Fitting a nanobody to a Comamonas CdiI domain protein

The target is a CdiI C-terminal domain-containing protein from Comamonas, and the sequence here may be a single domain of it. The site is a patch of beta strands and loops beside a helix, and the binder is a 122-residue nanobody.

Target sequence: MTFNIKISKDTKCENGFHYEIDIGAHREVVPIMTTRWSPEAYKRQWVEALEFLVASRSSRCALITCIQPESVSYGITYWALFREGDFVYFQERFIRYGYRRFLISPMTVDRYMPDRMEGTFEEYSQISEWVLPISDIQKFLLSINDGYFQKHHL

Starting nanobody: QVQLQESGGGLVQAGGSLRLSCAASGNISRYNRLGWYRQAPGKEREFVASIVLEGITKYADSVKGRFTISRDNAKNTVYLQMNSLKPEDTAVYYCAVSLDNRVGTRDDYDYWGQGTQVTVSS

In silico complex, binder last:
Amino acid sequence: MTFNIKISKDTKCENGFHYEIDIGAHREVVPIMTTRWSPEAYKRQWVEALEFLVASRSSRCALITCIQPESVSYGITYWALFREGDFVYFQERFIRYGYRRFLISPMTVDRYMPDRMEGTFEEYSQISEWVLPISDIQKFLLSINDGYFQKHHL
Amino acid sequence: QVQLQESGGGLVQAGGSLRLSCAASGNISRYNRLGWYRQAPGKEREFVASIVLEGITKYADSVKGRFTISRDNAKNTVYLQMNSLKPEDTAVYYCAVSLDNRVGTRDDYDYWGQGTQVTVSS
Repeated sequence: MTFNIKISKDTKCENGFHYEIDIGAHREVVPIMTTRWSPEAYKRQWVEALEFLVASRSSRCALITCIQPESVSYGITYWALFREGDFVYFQERFIRYGYRRFLISPMTVDRYMPDRMEGTFEEYSQISEWVLPISDIQKFLLSINDGYFQKHHL
Repeated sequence: QVQLQESGGGLVQAGGSLRLSCAASGNISRYNRLGWYRQAPGKEREFVASIVLEGITKYADSVKGRFTISRDNAKNTVYLQMNSLKPEDTAVYYCAVSLDNRVGTRDDYDYWGQGTQVTVSS
């Protein structure tokens, strides 16, 4: 069990892609829209967000999993990651642009997303949440860097 | 498959202490959530405590400060230290394991033990 996130081409759909996420034993394979962002843009955003998360023991980030042109979408789909010391809590969320249209962007989701405990307070309406040690995120980031160094410099 | 066996129950006077153990067999790891539940006669099964990883714990309000959940990964065992016991704590205590690292107090566990009786007399 560990953390992983990646994007792959959907062989059943022309120009279709999926992202796969492993959060320990929890695994999702979900279509991802590439009408606004390339697969590489999603991957870059994920790495930068996770590097930010690792840099501080009390931090949070968002992994963007659906971004479309604003003419056809009213928000952004993401995984909210909340770091509390040596642990990271994961929730899948959606943030609406709404009247905050100038404020909400892929660059600012982590600033405007609700806190971890907002929306998970009541047991009956509780959002699903998973936890991993921060070391699993660190291992994922090292595996990307080591793979890059193995191919290009080592 | 996981098999769970509780032990450590028994009869105790109010104000006393007991330590429950739950030995797990099969493939479990620190990523699996382990929990304790209890059921008194004529009542629904209720959450007592849960633990995932090293020390991410939750407790029912009725037991906070009196009960402590812990785990020993080397022995595949989860413990419930019960202090300051009250007659209201009388129940069959069940341990459970979830094969998911999900956080919460829901009873969506994958495997359950047979239970051990705890009786607290006044």

Residues are numbered sequentially along each chain, not by an antibody scheme. At the start, the nanobody's CDR2 loop rests on hydrophobic target residues around F87 and V131, while CDR3 makes backbone hydrogen bonds with target E129 and V131. All structures and outcomes here are computed, and nothing has been measured. Each variant is compared with its parent, the best design up to that point.

Variant 1. L99F enlarges a CDR3 leucine that only grazes target M1 and A25. The swap is predicted to be damaging. No reliable pose emerges, so the idea that the ring crowds the loop is only a guess.

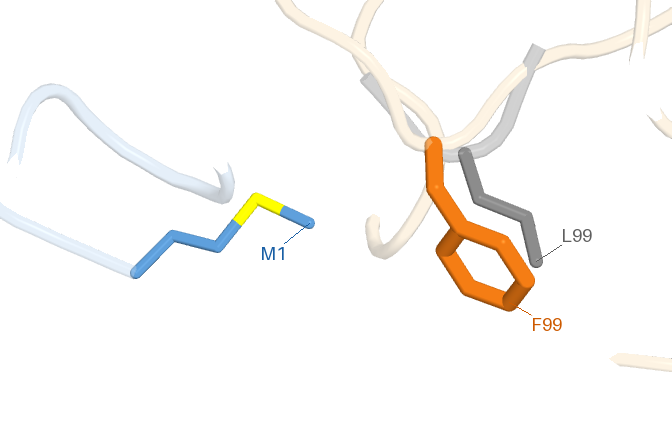
L99F is laid onto the parent's pose near target M1, with the old side chain gray, the new one orange and the target blue. Throughout, dashed lines are the polar contacts of just the one model drawn; some don't hold up in repeat predictions, and the text doesn't count them.

Variant 2. D100Y replaces a CDR3 aspartate that hydrogen bonds to target W130. This variant is predicted to bind worse, and its placement is uncertain. The lost carboxylate may matter for that bond or for the loop's shape.

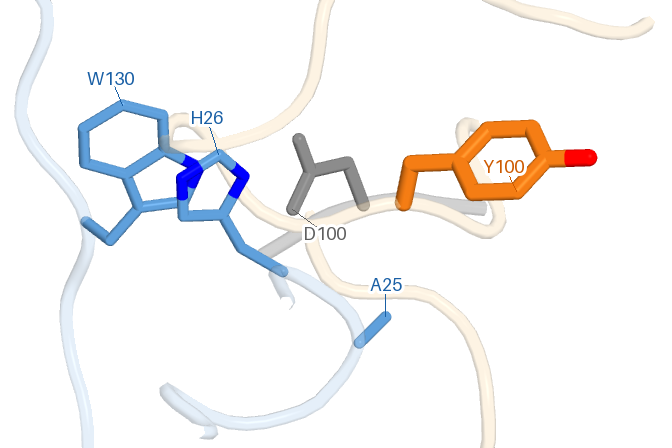
D100Y is overlaid on the parent's pose beside target A25, H26 and W130.

Variant 3. In CDR1, Y31W changes a tyrosine that lies against target M1, L132, P133 and D136 and hydrogen bonds to D136. Tryptophan is predicted to be damaging, and gives no dependable complex. It is bulkier and lacks the hydroxyl, either of which could spoil the fit.

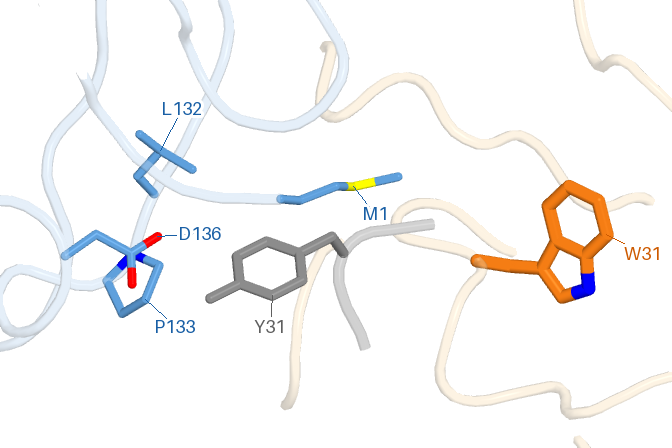
Y31W appears on the parent's pose among target M1, L132, P133 and D136.

Variant 4. I56H puts histidine where a CDR2 isoleucine touches target F87 and V131. The nanobody is predicted to bind worse and cannot be placed with confidence. A polar ring is probably a poor partner for these greasy side chains.

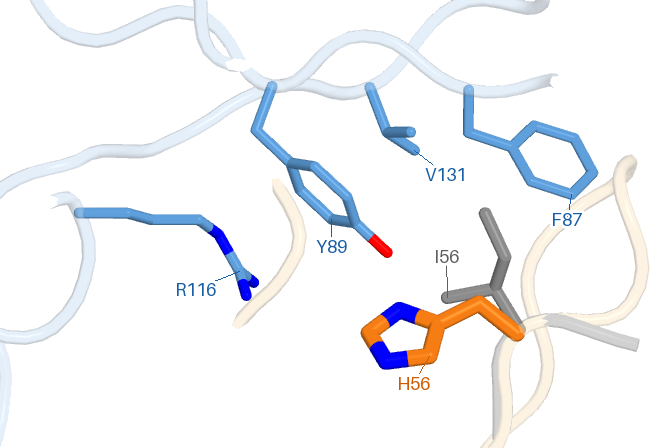
I56H is superimposed on the parent's pose with target F87, Y89, R116 and V131.

Variant 5. CDR3's V103 sits against target E129 and V131 and pairs its backbone with that of E129. Swapping it for glycine, V103G, is predicted to be damaging. The pose is unresolved, but glycine offers no side chain for packing and may loosen the paired backbone.

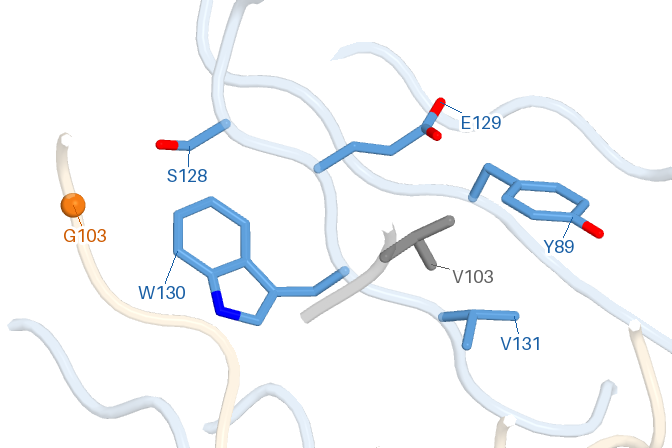
V103G is mapped onto the parent's pose by target Y89, E129 and V131.

Variant 6. R102N and R106H arrive together in CDR3, where R102 leans on target W130 and R106 has no consistent contact. The pair is predicted to be damaging, with no trustworthy pose. Lost packing or positive charge could be responsible, but neither swap can be blamed alone.

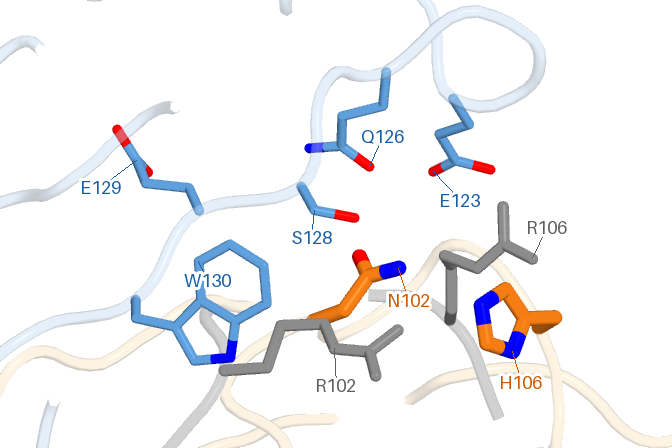
R102N and R106H are laid onto the parent's pose near target Q126, S128, E129 and W130.

Variant 7. K58F exchanges a CDR2 lysine that makes no lasting contact with the target. The variant is predicted to bind better and replaces the starting design as parent. The phenylalanine has no regular partner either, so the contacts do not explain the gain.

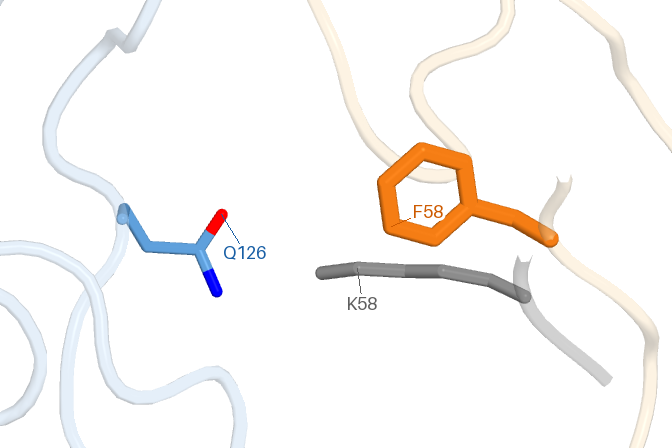
K58F is shown with target Q126.

Variant 8. D100N turns the CDR3 aspartate, which now just brushes target A25, into its neutral amide. This is predicted to be strongly damaging, and no clear pose remains. Because asparagine keeps the size, and tyrosine also fares poorly here, the charge probably matters, perhaps for shaping the loop.

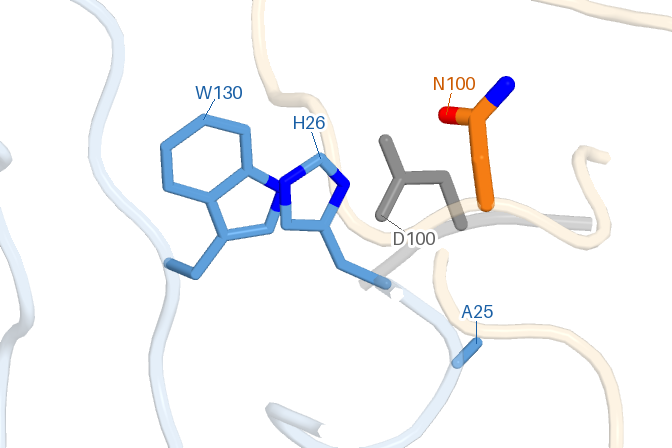
D100N is overlaid on the parent's pose with target A25, H26 and W130.

Variant 9. R106E reverses the charge of a CDR3 arginine in slight contact with target S128. The result is predicted to bind far worse. Without a reliable pose the cause is uncertain, though acidic target residues such as E129 might repel a glutamate.

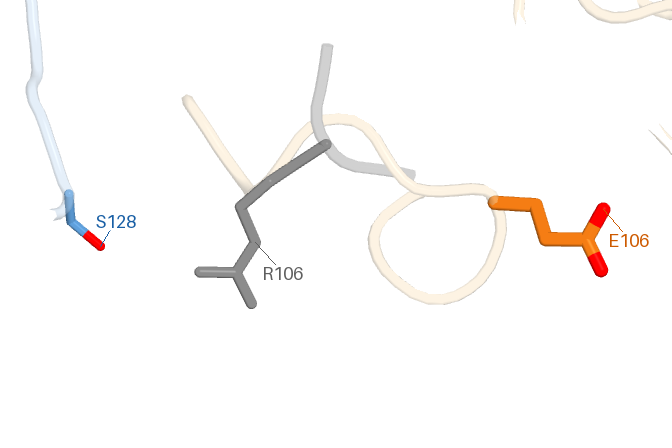
R106E appears on the parent's pose next to target S128.

Variant 10. T105P places proline at a CDR3 position with no persistent target contact. The swap is predicted to be advantageous and is carried forward. P105 packs against F121 and S125 of the target helix, while binder F58 now reaches target F121 and binder V103 meets target Y89. Proline's ring may both supply a nonpolar surface and hold the loop in a suitable shape.

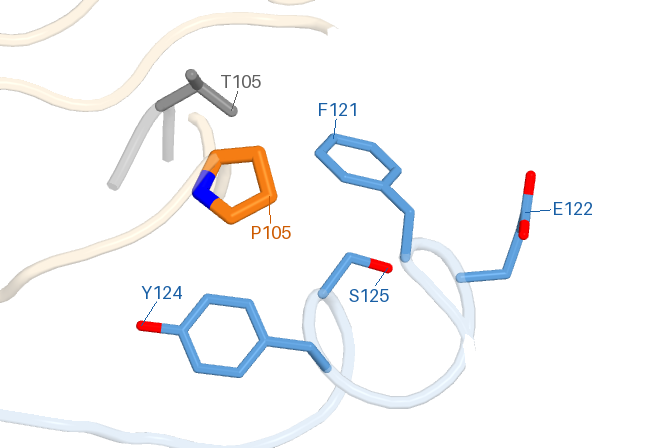
T105P is shown with target F121, E122, Y124 and S125.

Variant 11. D107G removes a CDR3 aspartate that has no regular partner on the target. It is predicted to be severely damaging, leaving the nanobody without a convincing placement. Contacts offer no explanation, though glycine may alter the loop's shape in this parent.

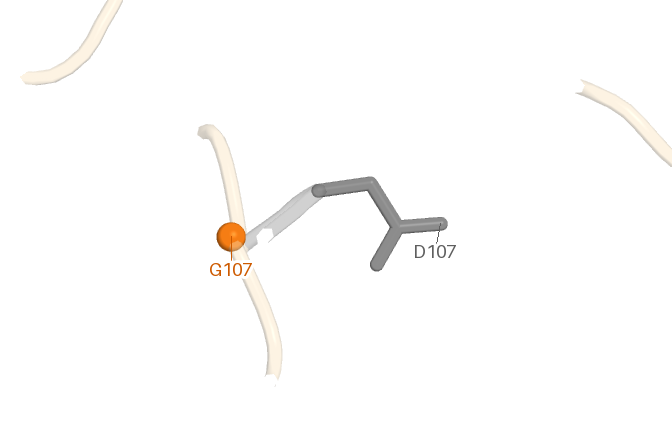
D107G is laid onto the parent's pose, with no target residue close enough to draw.

Variant 12. G55V adds a side chain to a CDR2 glycine that does not consistently touch the target. Predicted to bind better, this variant becomes the parent. V55 rests on target F87, probably extending the hydrophobic patch formed by its CDR2 neighbors.

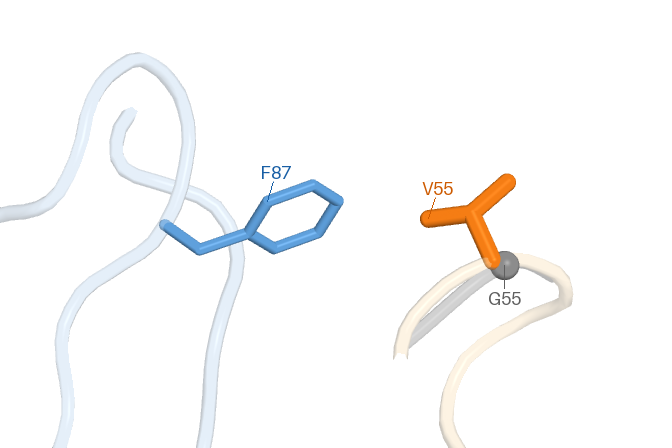
G55V is shown beside target F87.

Variant 13. R30S shortens a CDR1 arginine with no stable target contact. The swap is predicted to be tolerated, with essentially no change, and the parent stays. Serine finds no partner either, suggesting that this side chain contributes little.

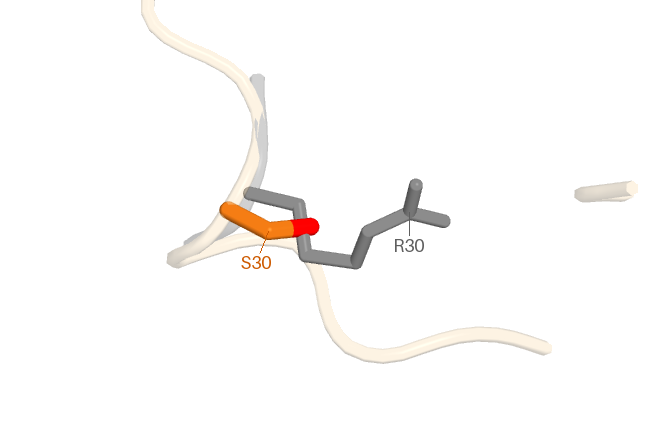
R30S is shown with no target residue in drawing range.

Variant 14. F58K restores the original lysine where phenylalanine now lies against target F121 and Y124. The reversal is predicted to be highly damaging. Lysine ends up near target R116, so the likely cost is lost aromatic packing combined with repulsion between positive charges.

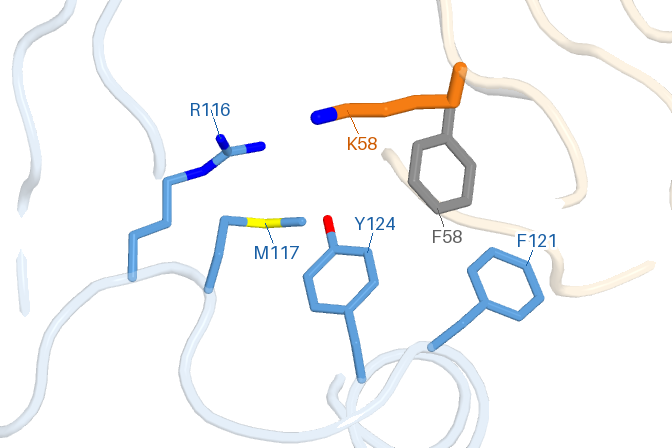
F58K is shown among target R116, M117, F121 and Y124.

Variant 15. L53V trims a CDR2 leucine that contacts target F87, V131 and L132. This variant is predicted to bind worse. Valine keeps F87 and V131 but misses L132, and binder I56 loses its contact with target V131. Leucine's extra reach appears to matter.

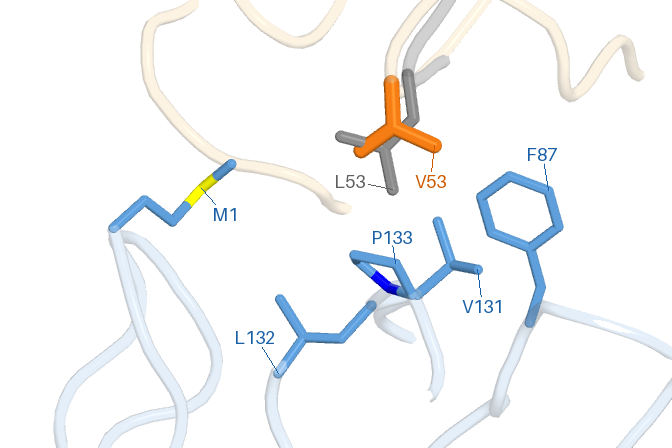
L53V is shown with target F87, V131, L132 and P133.

Variant 16. S98G and D107G put glycines at two CDR3 positions, neither in sustained contact with the target. Together they are predicted to be advantageous, and both are kept. The glycines gain no contacts, but binder R102 now packs against target S128 and E129, and binder R106 against target S125, suggesting that the loop resettles. D107G alone is predicted to be very damaging in an earlier parent lacking V55, and S98G is never tried alone, so neither takes individual credit.

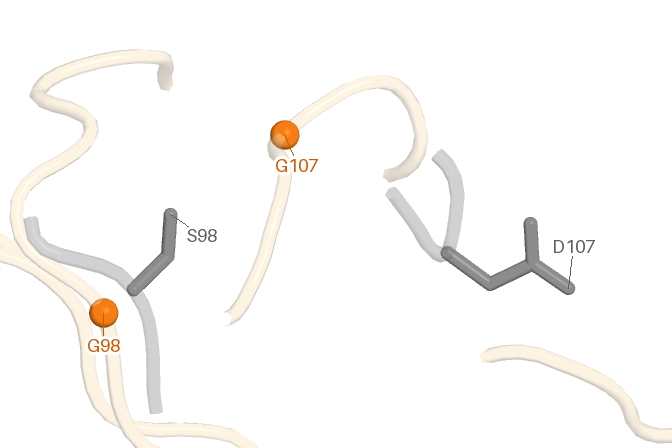
S98G and D107G are shown with no target residue near enough to draw.

Variant 16 is the best design overall. It carries G55V, K58F, S98G, T105P and D107G, has a confidently modelled interface, and is predicted to bind far better than the start.

Final nanobody: QVQLQESGGGLVQAGGSLRLSCAASGNISRYNRLGWYRQAPGKEREFVASIVLEVITFYADSVKGRFTISRDNAKNTVYLQMNSLKPEDTAVYYCAVGLDNRVGPRGDYDYWGQGTQVTVSS

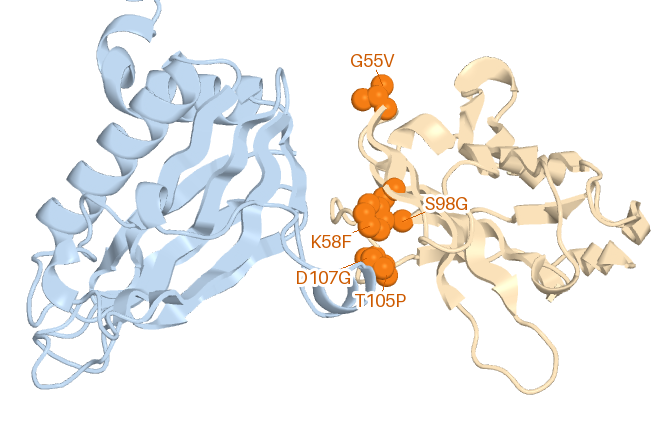
The final complex has the target in pale blue, the binder in pale orange and the side chains that differ from the start as orange spheres.

The predictions favor a hydrophobic CDR2, with V52, L53, V55 and I56 covering the target surface formed by F87, Y89, V131 and L132. At the target helix they favor an aromatic ring at binder position 58 and proline at 105, both against F121 and Y124.

In CDR3, the favored design uses N101 to hydrogen bond to the backbone of target I23, A25 and V131, although no swap tests it. Binder V103 combines hydrophobic packing with backbone pairing to target E129, and the long arginines R102 and R106 lie along the target stretch from S125 to W130.

On the binder, the predictions argue against histidine at 56, a shorter side chain at 53 or 103, lysine at 58, glutamate at 106, extra bulk at 31 or 99, and losing the aspartate at 100. They support glycine at 107 only in the final combination, alongside G98 and V55.